# Nanobody substitutions at the surface of a tail assembly chaperone

The nanobody covers a largely hydrophobic surface formed by helices of its target, a tail assembly chaperone. Glutamines border this patch, and the covered area extends onto polar loops near both ends of the target chain. All structures and outcomes here are computed predictions, not assay measurements.

Target sequence: MGSTMAAPKKPQDHKPKSPKAEKIKISIGEGDDAREVEGFRITVNEITVEVEKDALNDWEFLEDVADLQNGDGAKSVSMSRRLFGDQYNTVKENFRDEKTGRVSSADFQEFVQAVLEAVPNS

Starting nanobody: QVQLQESGGGLVQPGGSLRLSCAASGSIALYKSLGWYRQPPGKQREWVATISFFGTTRYADSVKGRFAISRDNAKNTVYLQMNDLKPEDTAVYYCNAETFGGSSWGQGTQVTVSS

Structure prediction before any mutation:
């Protein structure tokens, strides 16, 4: 026996839990136009986003989703911009490789996927 | 509203294979994820496999390497290829769709693995 291996992890037959969505109020607009809307705070791998409750009820968001699911992969960018709004660039920077300067497409998509799964169906 | 119907179940010997199909009567283009669950005799329903929004597949440890989930969006159909079947895979298998409009479940299809 040339090496010692770590014990195998126990079999996992339960679906991994979706990230928890915390109900919050989100301020939108400024000055006299400011208002509060319902939303969710979601943390995935220590990255936190706030998603408006009605962001998933936006017709243009749904158009992007439908186009994406029918093979137009470029619509993942547009969909993600609609989902994250003003947070988009900040969220994206979490996935930039410091050595290459590139943003990991796979890691970003996995994050978006986890956020979508965490947002409650209401 | 998505309606789901499973098919492809049956009796098979240990080591055999089956392919389950789940046909949706409506569009699944707006889904968050699709999956398969199973309920063994006398046990609670348990998760088997999921195909996520961007196509990532995930599996329960008990079926990894033996089962494969896939989808065909043009046919609104989800598949579960089950290879190297074992008696403990005996269960009613349920298709699940998590859509933006809610969760949908099929009626189930029986898989029995017995010599």
């Amino acid at each position: 026996m040339g090496s010692t291996m770590a014990a195998p992890k126990k079999p996992q037959d339960h679906k991994p839990k979706s990230p928890k969505a915390e109900k919050i109020k989100i301020s939108i607009g400024e000055g006299d136009d400011a208002r509060e809307v319902e939303g969710f705070r979601i943390t995935v791998n220590e990255i936190t986003v706030e998603v408006e409750k009605d962001a998933l009820n936006d017709w243009e968001f749904l158009e992007d989703v439908a186009d994406l699911q029918n093979g137009d992969g470029a619509k993942s960018v547009s969909m993600s911009r609609r989902l994250f709004g003003d947070q988009y660039n900040t969220v994206k920077e979490n996935f930039r490789d410091e050595k290459t300067g590139r943003v990991s497409s796979a890691d970003f998509q996995e994050f978006v996927q986890a956020v979508l799964e965490a947002v409650p169906n209401s | 509203q998505v309606q789901l119907q499973e098919s492809g179940g049956g009796l098979v010997q240990p080591g055999g294979s089956l392919r389950l199909s789940c046909a949706a009567s409506g569009s699944i283009a707006l889904y968050k994820s699709l999956g398969w669950y199973r309920q063994p005799p006398g046990k609670q329903r348990e998760w088997v496999a999921t195909i996520s929004f961007f196509g990532t597949t995930r599996y329960a440890d008990s079926v990894k390497g033996r089962f494969a989930i896939s989808r065909d969006n043009a046919k609104n159909t989800v598949y579960l290829q089950m290879n190297d079947l074992k008696p403990e895979d005996t269960a009613v298998y349920y298709c699940n769709a998590e859509t933006f409009g809610g969760s949908s479940w099929g009626q189930g299809t029986q898989v029995t693995v017995s010599s």

Numbering is sequential along each chain and follows no antibody scheme. At the start, the binder's Leu30 (CDR1), Phe53 and Phe54 (CDR2) and Phe100 (CDR3) lie against the helices. Its Lys32 reaches the target's C-terminal loop, while its framework meets target Pro11 through Pro16. Each variant is built on and compared with the baseline, the best design so far.

## 1. A29L and S33A

A29L with S33A gives a better predicted binder. In CDR1, Ala29 only grazes target Val65 and Gln69, whereas the longer leucine rests against Gln69 and Asn70. The backbone of binder Tyr31 also gains a hydrogen bond to target Gln69. Ala33 gives up the serine's faint contact with target Lys15 and Glu117. The added packing may explain the gain, but the substitutions are not tested separately. Both enter the baseline.

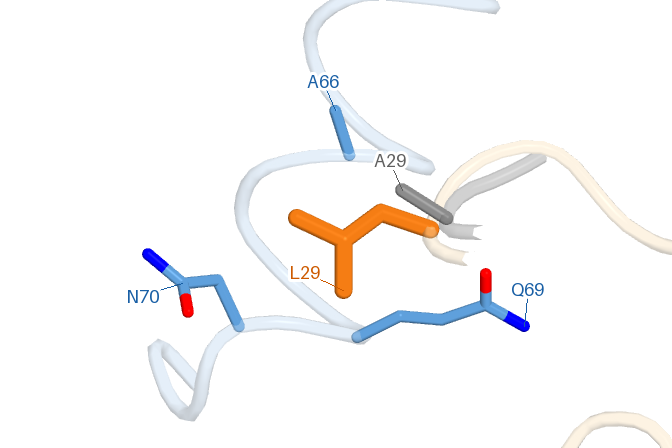
A29L beside target Ala66, Gln69 and Asn70, with the old side chain in gray, the new one in orange and target residues in blue. Only one of the repeated predictions is pictured each time, with dashes for its possible hydrogen bonds; the text goes by what most predictions agree on, which may be fewer bonds.

## 2. L30F

The L30F variant is predicted to bind about as well as the baseline. Binder Leu30 lies against target Leu62, Val65 and Ala66, and phenylalanine keeps all but Val65. The ring seems to offer this hydrophobic stretch no advantage, and Leu30 stays.

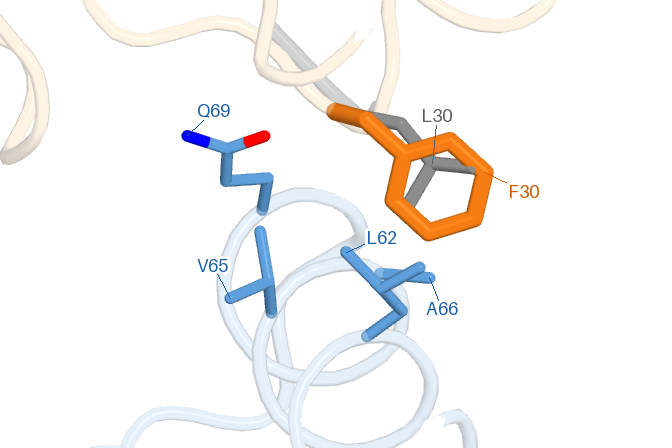
L30F with target Leu62, Val65, Ala66 and Gln69.

## 3. F54W and G102R

For F54W with G102R, predicted binding decreases. Binder Phe54 sits among target Leu68, Gln109, Val112 and Gln113. Tryptophan leaves Leu68 for Ser76 and Met79 and bonds to Gln113 through its side chain instead of its backbone, and the nanobody takes a different pose. In CDR3, Arg102 finds no lasting partner, where glycine brushed target Asn121. The larger ring may not fit the original arrangement, though the arginine could also contribute. Neither is kept.

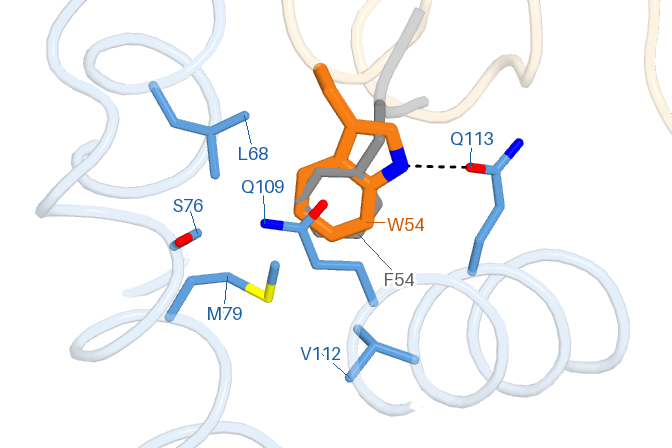
F54W among target Leu68, Ser76, Met79, Gln109, Val112 and Gln113.

## 4. F53Y

F53Y weakens predicted affinity. Binder Phe53 contacts target Val65, Leu68, Gln69, Met79 and Leu116, and its backbone bonds to Gln69 and Gln113. Tyrosine shifts toward target Val112 and Gln113 and loses both bonds, although the backbones of binder Leu29 and Lys32 pick up those glutamines. The hydroxyl is probably hard to accommodate in so nonpolar a site. The baseline is unchanged.

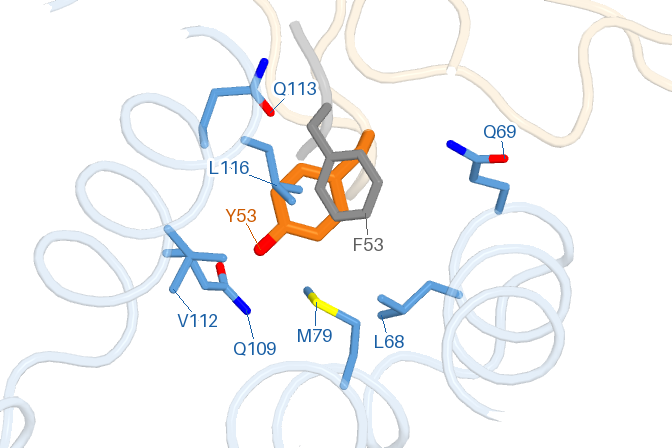
F53Y with target Leu68, Gln69, Met79, Val112, Gln113 and Leu116.

## 5. F54L

The computed effect of F54L on binding is strongly unfavorable. The variant cannot be placed reliably on the target, so its contacts are unknown. Leucine is still hydrophobic, which suggests that the site around target Leu68, Gln109 and Val112 needs the size and flat shape of the phenyl ring. The binder keeps Phe54.

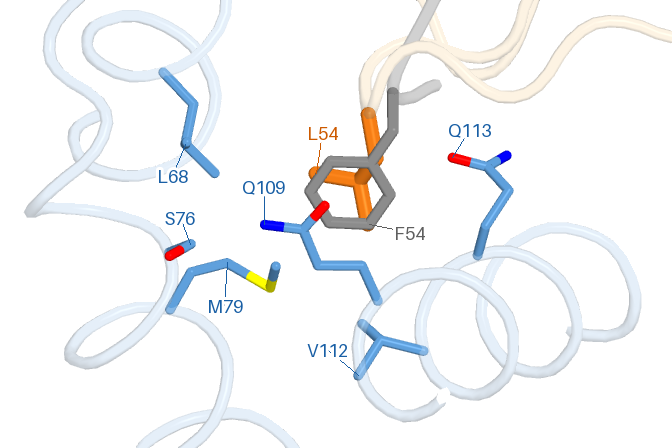
F54L with target Leu68, Ser76, Met79, Gln109, Val112 and Gln113.

## 6. L30W and K32Y

If L30W and K32Y are made, binding is expected to be far poorer. No dependable pose emerges. In the baseline, binder Lys32 donates hydrogen bonds to target Asn121 and the backbones of Leu116 and Val119, an arrangement tyrosine is unlikely to reproduce. Tryptophan may also crowd the target helix at Leu62 and Ala66. Either could be responsible, and both are dropped.

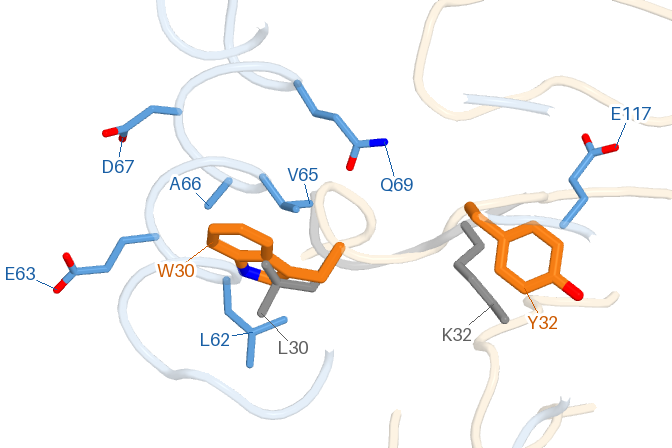
K32Y and L30W laid onto the earlier design's pose, near target Leu62, Val65, Ala66, Gln69 and Glu117.

## 7. R58L and F100V

R58L with F100V makes a much worse predicted binder. Its position on the target is uncertain. In the baseline, binder Arg58 only skims target Glu117, while Phe100 spans target Leu56, Phe61, Leu62 and Val65. Valine may be too short for that cluster, although losing the CDR2 charge could matter too. The baseline stands.

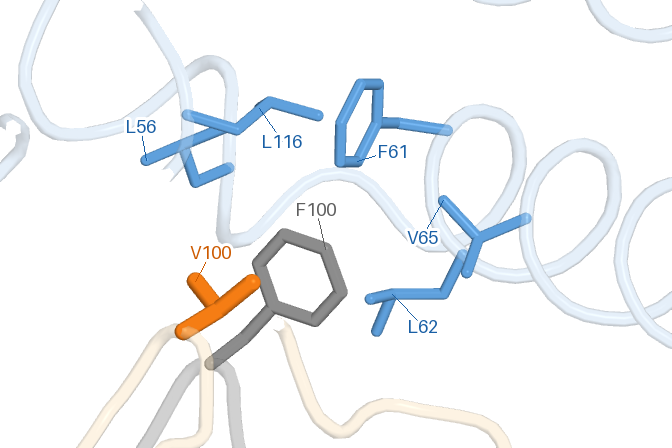
F100V with target Leu56, Phe61, Leu62, Val65 and Leu116.

## 8. L30Y and F100M

The variant with L30Y and F100M is modelled to bind worse. Of the phenylalanine's target partners, Met100 retains only Leu56. Tyr30 trades target Ala66 for Phe61, and binder Leu29 comes away from target Gln69 and Asn70. Thinner packing by CDR3 and a disturbed CDR1 are both plausible causes. Neither substitution is carried forward.

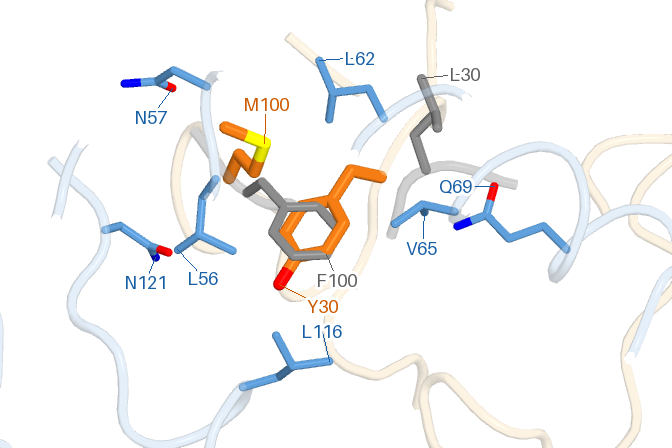
F100M and L30Y with target Leu56, Leu62, Val65, Gln69 and Leu116.

## 9. F53L and F100L

For F53L with F100L, predicted binding is essentially unchanged. Binder Leu53 holds target Leu68 and Gln69 but loses Val65, Met79 and Leu116, and Leu100 only brushes the cluster around target Leu56. The sparser contacts do not explain the even result, but leucine appears tolerable at both positions. The baseline keeps its phenylalanines.

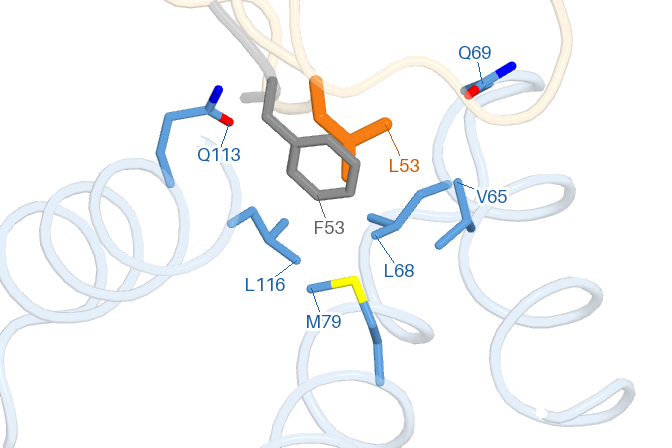
F53L with target Val65, Leu68, Gln69, Met79, Gln113 and Leu116.

## 10. F54E and R58Q

F54E with R58Q sharply weakens predicted affinity. No trustworthy model of the complex results. Glutamate would remove the ring and bring a charge up to target Leu68 and Val112, which is probably costly given the result for F54L. The share due to R58Q is unknown, and both are discarded.

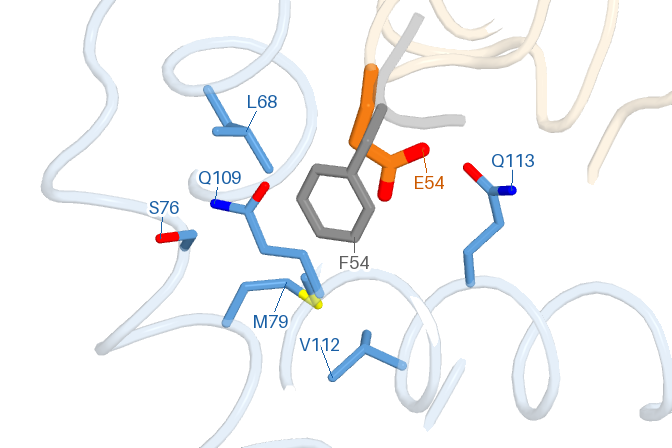
F54E laid onto the earlier design's pose, among target Leu68, Met79, Gln109, Val112 and Gln113.

## 11. L30G and F53M

The computed effect of L30G with F53M on binding is favorable. Gly30 gives up the leucine's hydrophobic contacts and makes a backbone hydrogen bond to target Gln69. Met53 keeps target Val65, Met79 and Leu116, along with its own backbone bond to Gln69. Elsewhere, binder Glu98 gains a salt bridge to target Lys15, while Phe54 loses its bond to target Gln113. Two flexible residues may let the loops settle against the helices, though neither can be credited alone. This variant becomes the baseline.

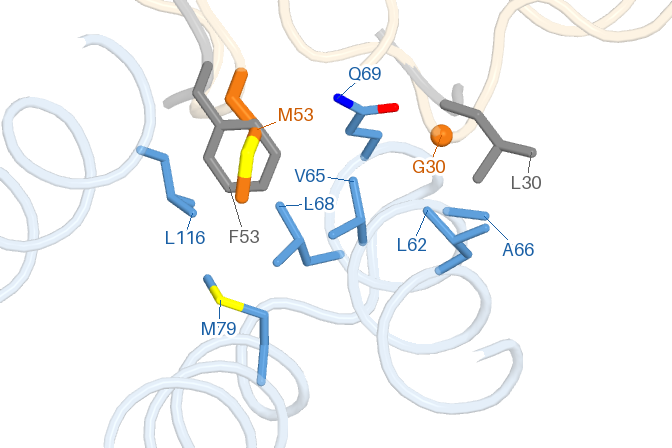
F53M and L30G with target Leu62, Val65, Ala66, Gln69, Met79 and Leu116.

## 12. T99I and F100H

With T99I and F100H, binding is expected to be much poorer. Binder Phe100 now touches target Leu56, Phe61, Leu62 and Leu116, and histidine keeps only Leu56. Ile99, like threonine, hardly meets target Asn121. Hydrogen bonds from CDR2 to the target glutamines also rearrange. A polar ring in a hydrophobic cluster is the likelier cause, but it is not isolated. Neither is kept.

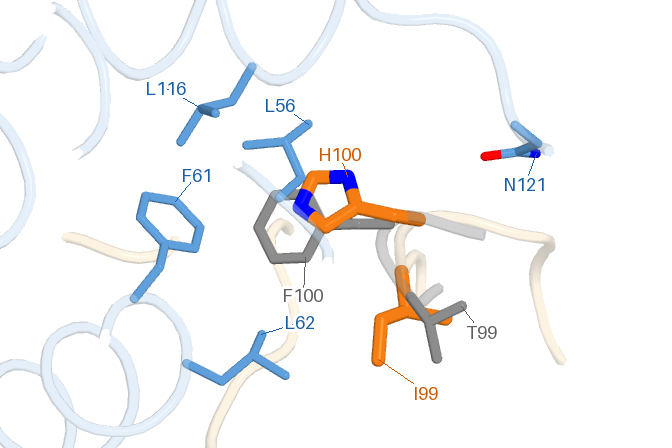
F100H and T99I with target Leu56, Phe61, Leu62, Leu116 and Asn121.

## 13. L29V and T99H

L29V with T99H brings no real change in predicted binding. Val29 meets the same target residues as leucine (Ala66, Gln69 and Asn70), and His99 remains at the fringe of target Asn121. A smaller aliphatic side chain seems sufficient at binder position 29. The baseline stays as it is.

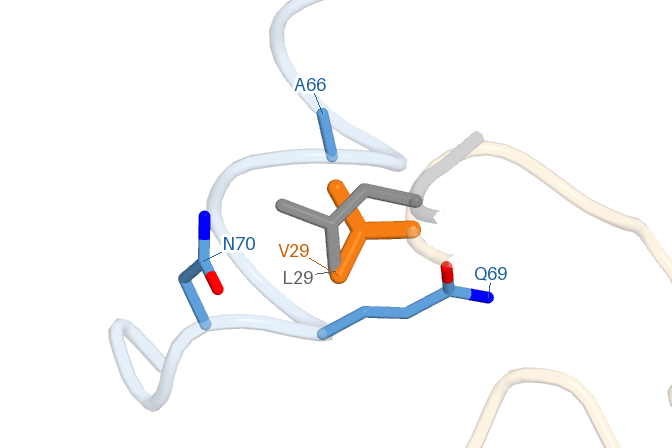
L29V beside target Ala66, Gln69 and Asn70.

## 14. K32G and S103D

The variant with K32G and S103D is predicted to bind worse. Glycine removes the lysine's hydrogen bonds to target Leu116, Val119 and Asn121 and its packing against Glu117, and the pose shifts. Asp103 in CDR3 makes no stable contact, where serine grazed target Asn121. Losing the lysine's hold on the helix end plausibly explains the decline, although the added negative charge may contribute. Both are dropped.

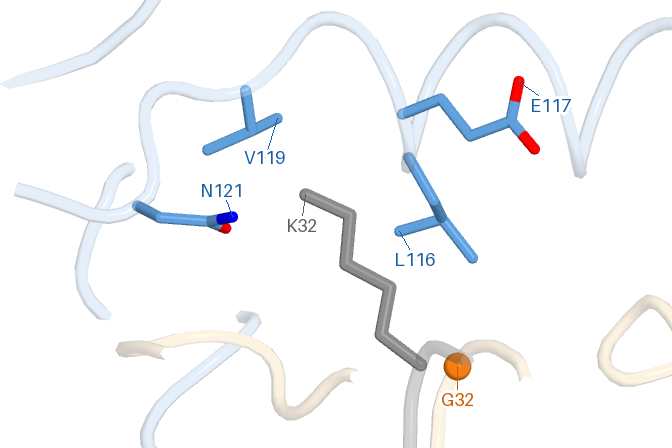
K32G with target Leu116, Glu117, Val119 and Asn121.

## 15. A33S

For A33S, predicted binding increases. The restored serine lightly touches target Lys15, Gln113 and Glu117, where alanine has no steady partner, and binder Glu98 loses its salt bridge to Lys15. A hydroxyl may suit these polar neighbors, but such faint contacts do not fully explain the gain. Ser33 joins the baseline. The result suggests that A29L drove the improvement in variant 1, though the surrounding sequence has since changed.

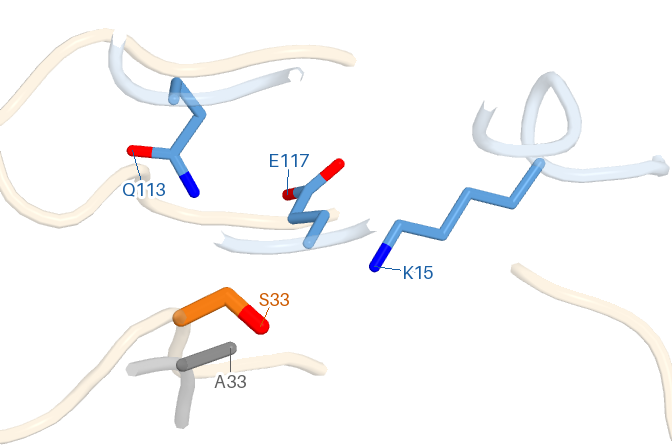
A33S with target Lys15, Gln113 and Glu117.

## 16. S52D and M53L

S52D with M53L improves predicted affinity. Asp52 rests on target Gln113, as serine does. Leu53 exchanges target Met79 and Leu116 for Leu68, keeping Val65 and both backbone bonds to the glutamines. Binder Phe54 releases target Leu68, and framework Asp61 gains a backbone bond to target Asp13. These contacts do not reveal which substitution helps. Both are carried forward.

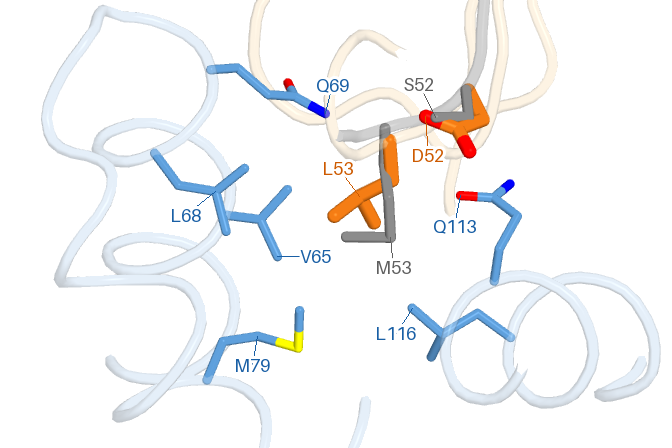
M53L and S52D with target Val65, Leu68, Gln69, Met79, Gln113 and Leu116.

## The final design and what the target favors

Variant 16 is the best design overall. It differs from the start by A29L, L30G, S52D and F53L, and is predicted to bind far better, with a confidently modelled interface.

Final nanobody: QVQLQESGGGLVQPGGSLRLSCAASGSILGYKSLGWYRQPPGKQREWVATIDLFGTTRYADSVKGRFAISRDNAKNTVYLQMNDLKPEDTAVYYCNAETFGGSSWGQGTQVTVSS

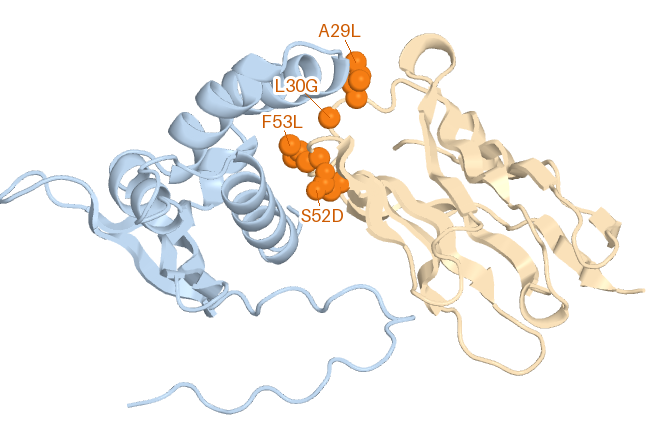
The whole final complex, with the target pale blue, the binder pale orange and side chains that differ from the start as orange spheres.

The predictions favor hydrophobic side chains of fitting size on the target helices. Binder position 54 prefers phenylalanine against target Met79, Gln109 and Val112, and even leucine there is very costly. Binder Phe100 covers target Leu56, Phe61 and Leu62; among its replacements, all tested in pairs, only leucine appears without a loss. Position 53 accepts phenylalanine, methionine or leucine.

Around this core, the predictions favor binder Lys32 bonding to the target's last helix and the loop after it, and backbone hydrogen bonds to target Gln69 and Gln113. The best binder also has an aliphatic residue at 29, Ser33, Gly30 and Asp52, the last two supported only in pairs. Its framework Trp47 and Ala60 through Ser62 hold the target's N-terminal loop, though no variant tests them.

The predictions argue against polar or charged side chains at binder positions 53, 54 and 100, resizing Phe54, and replacing Lys32. Aromatic bulk at position 30 shows no predicted benefit.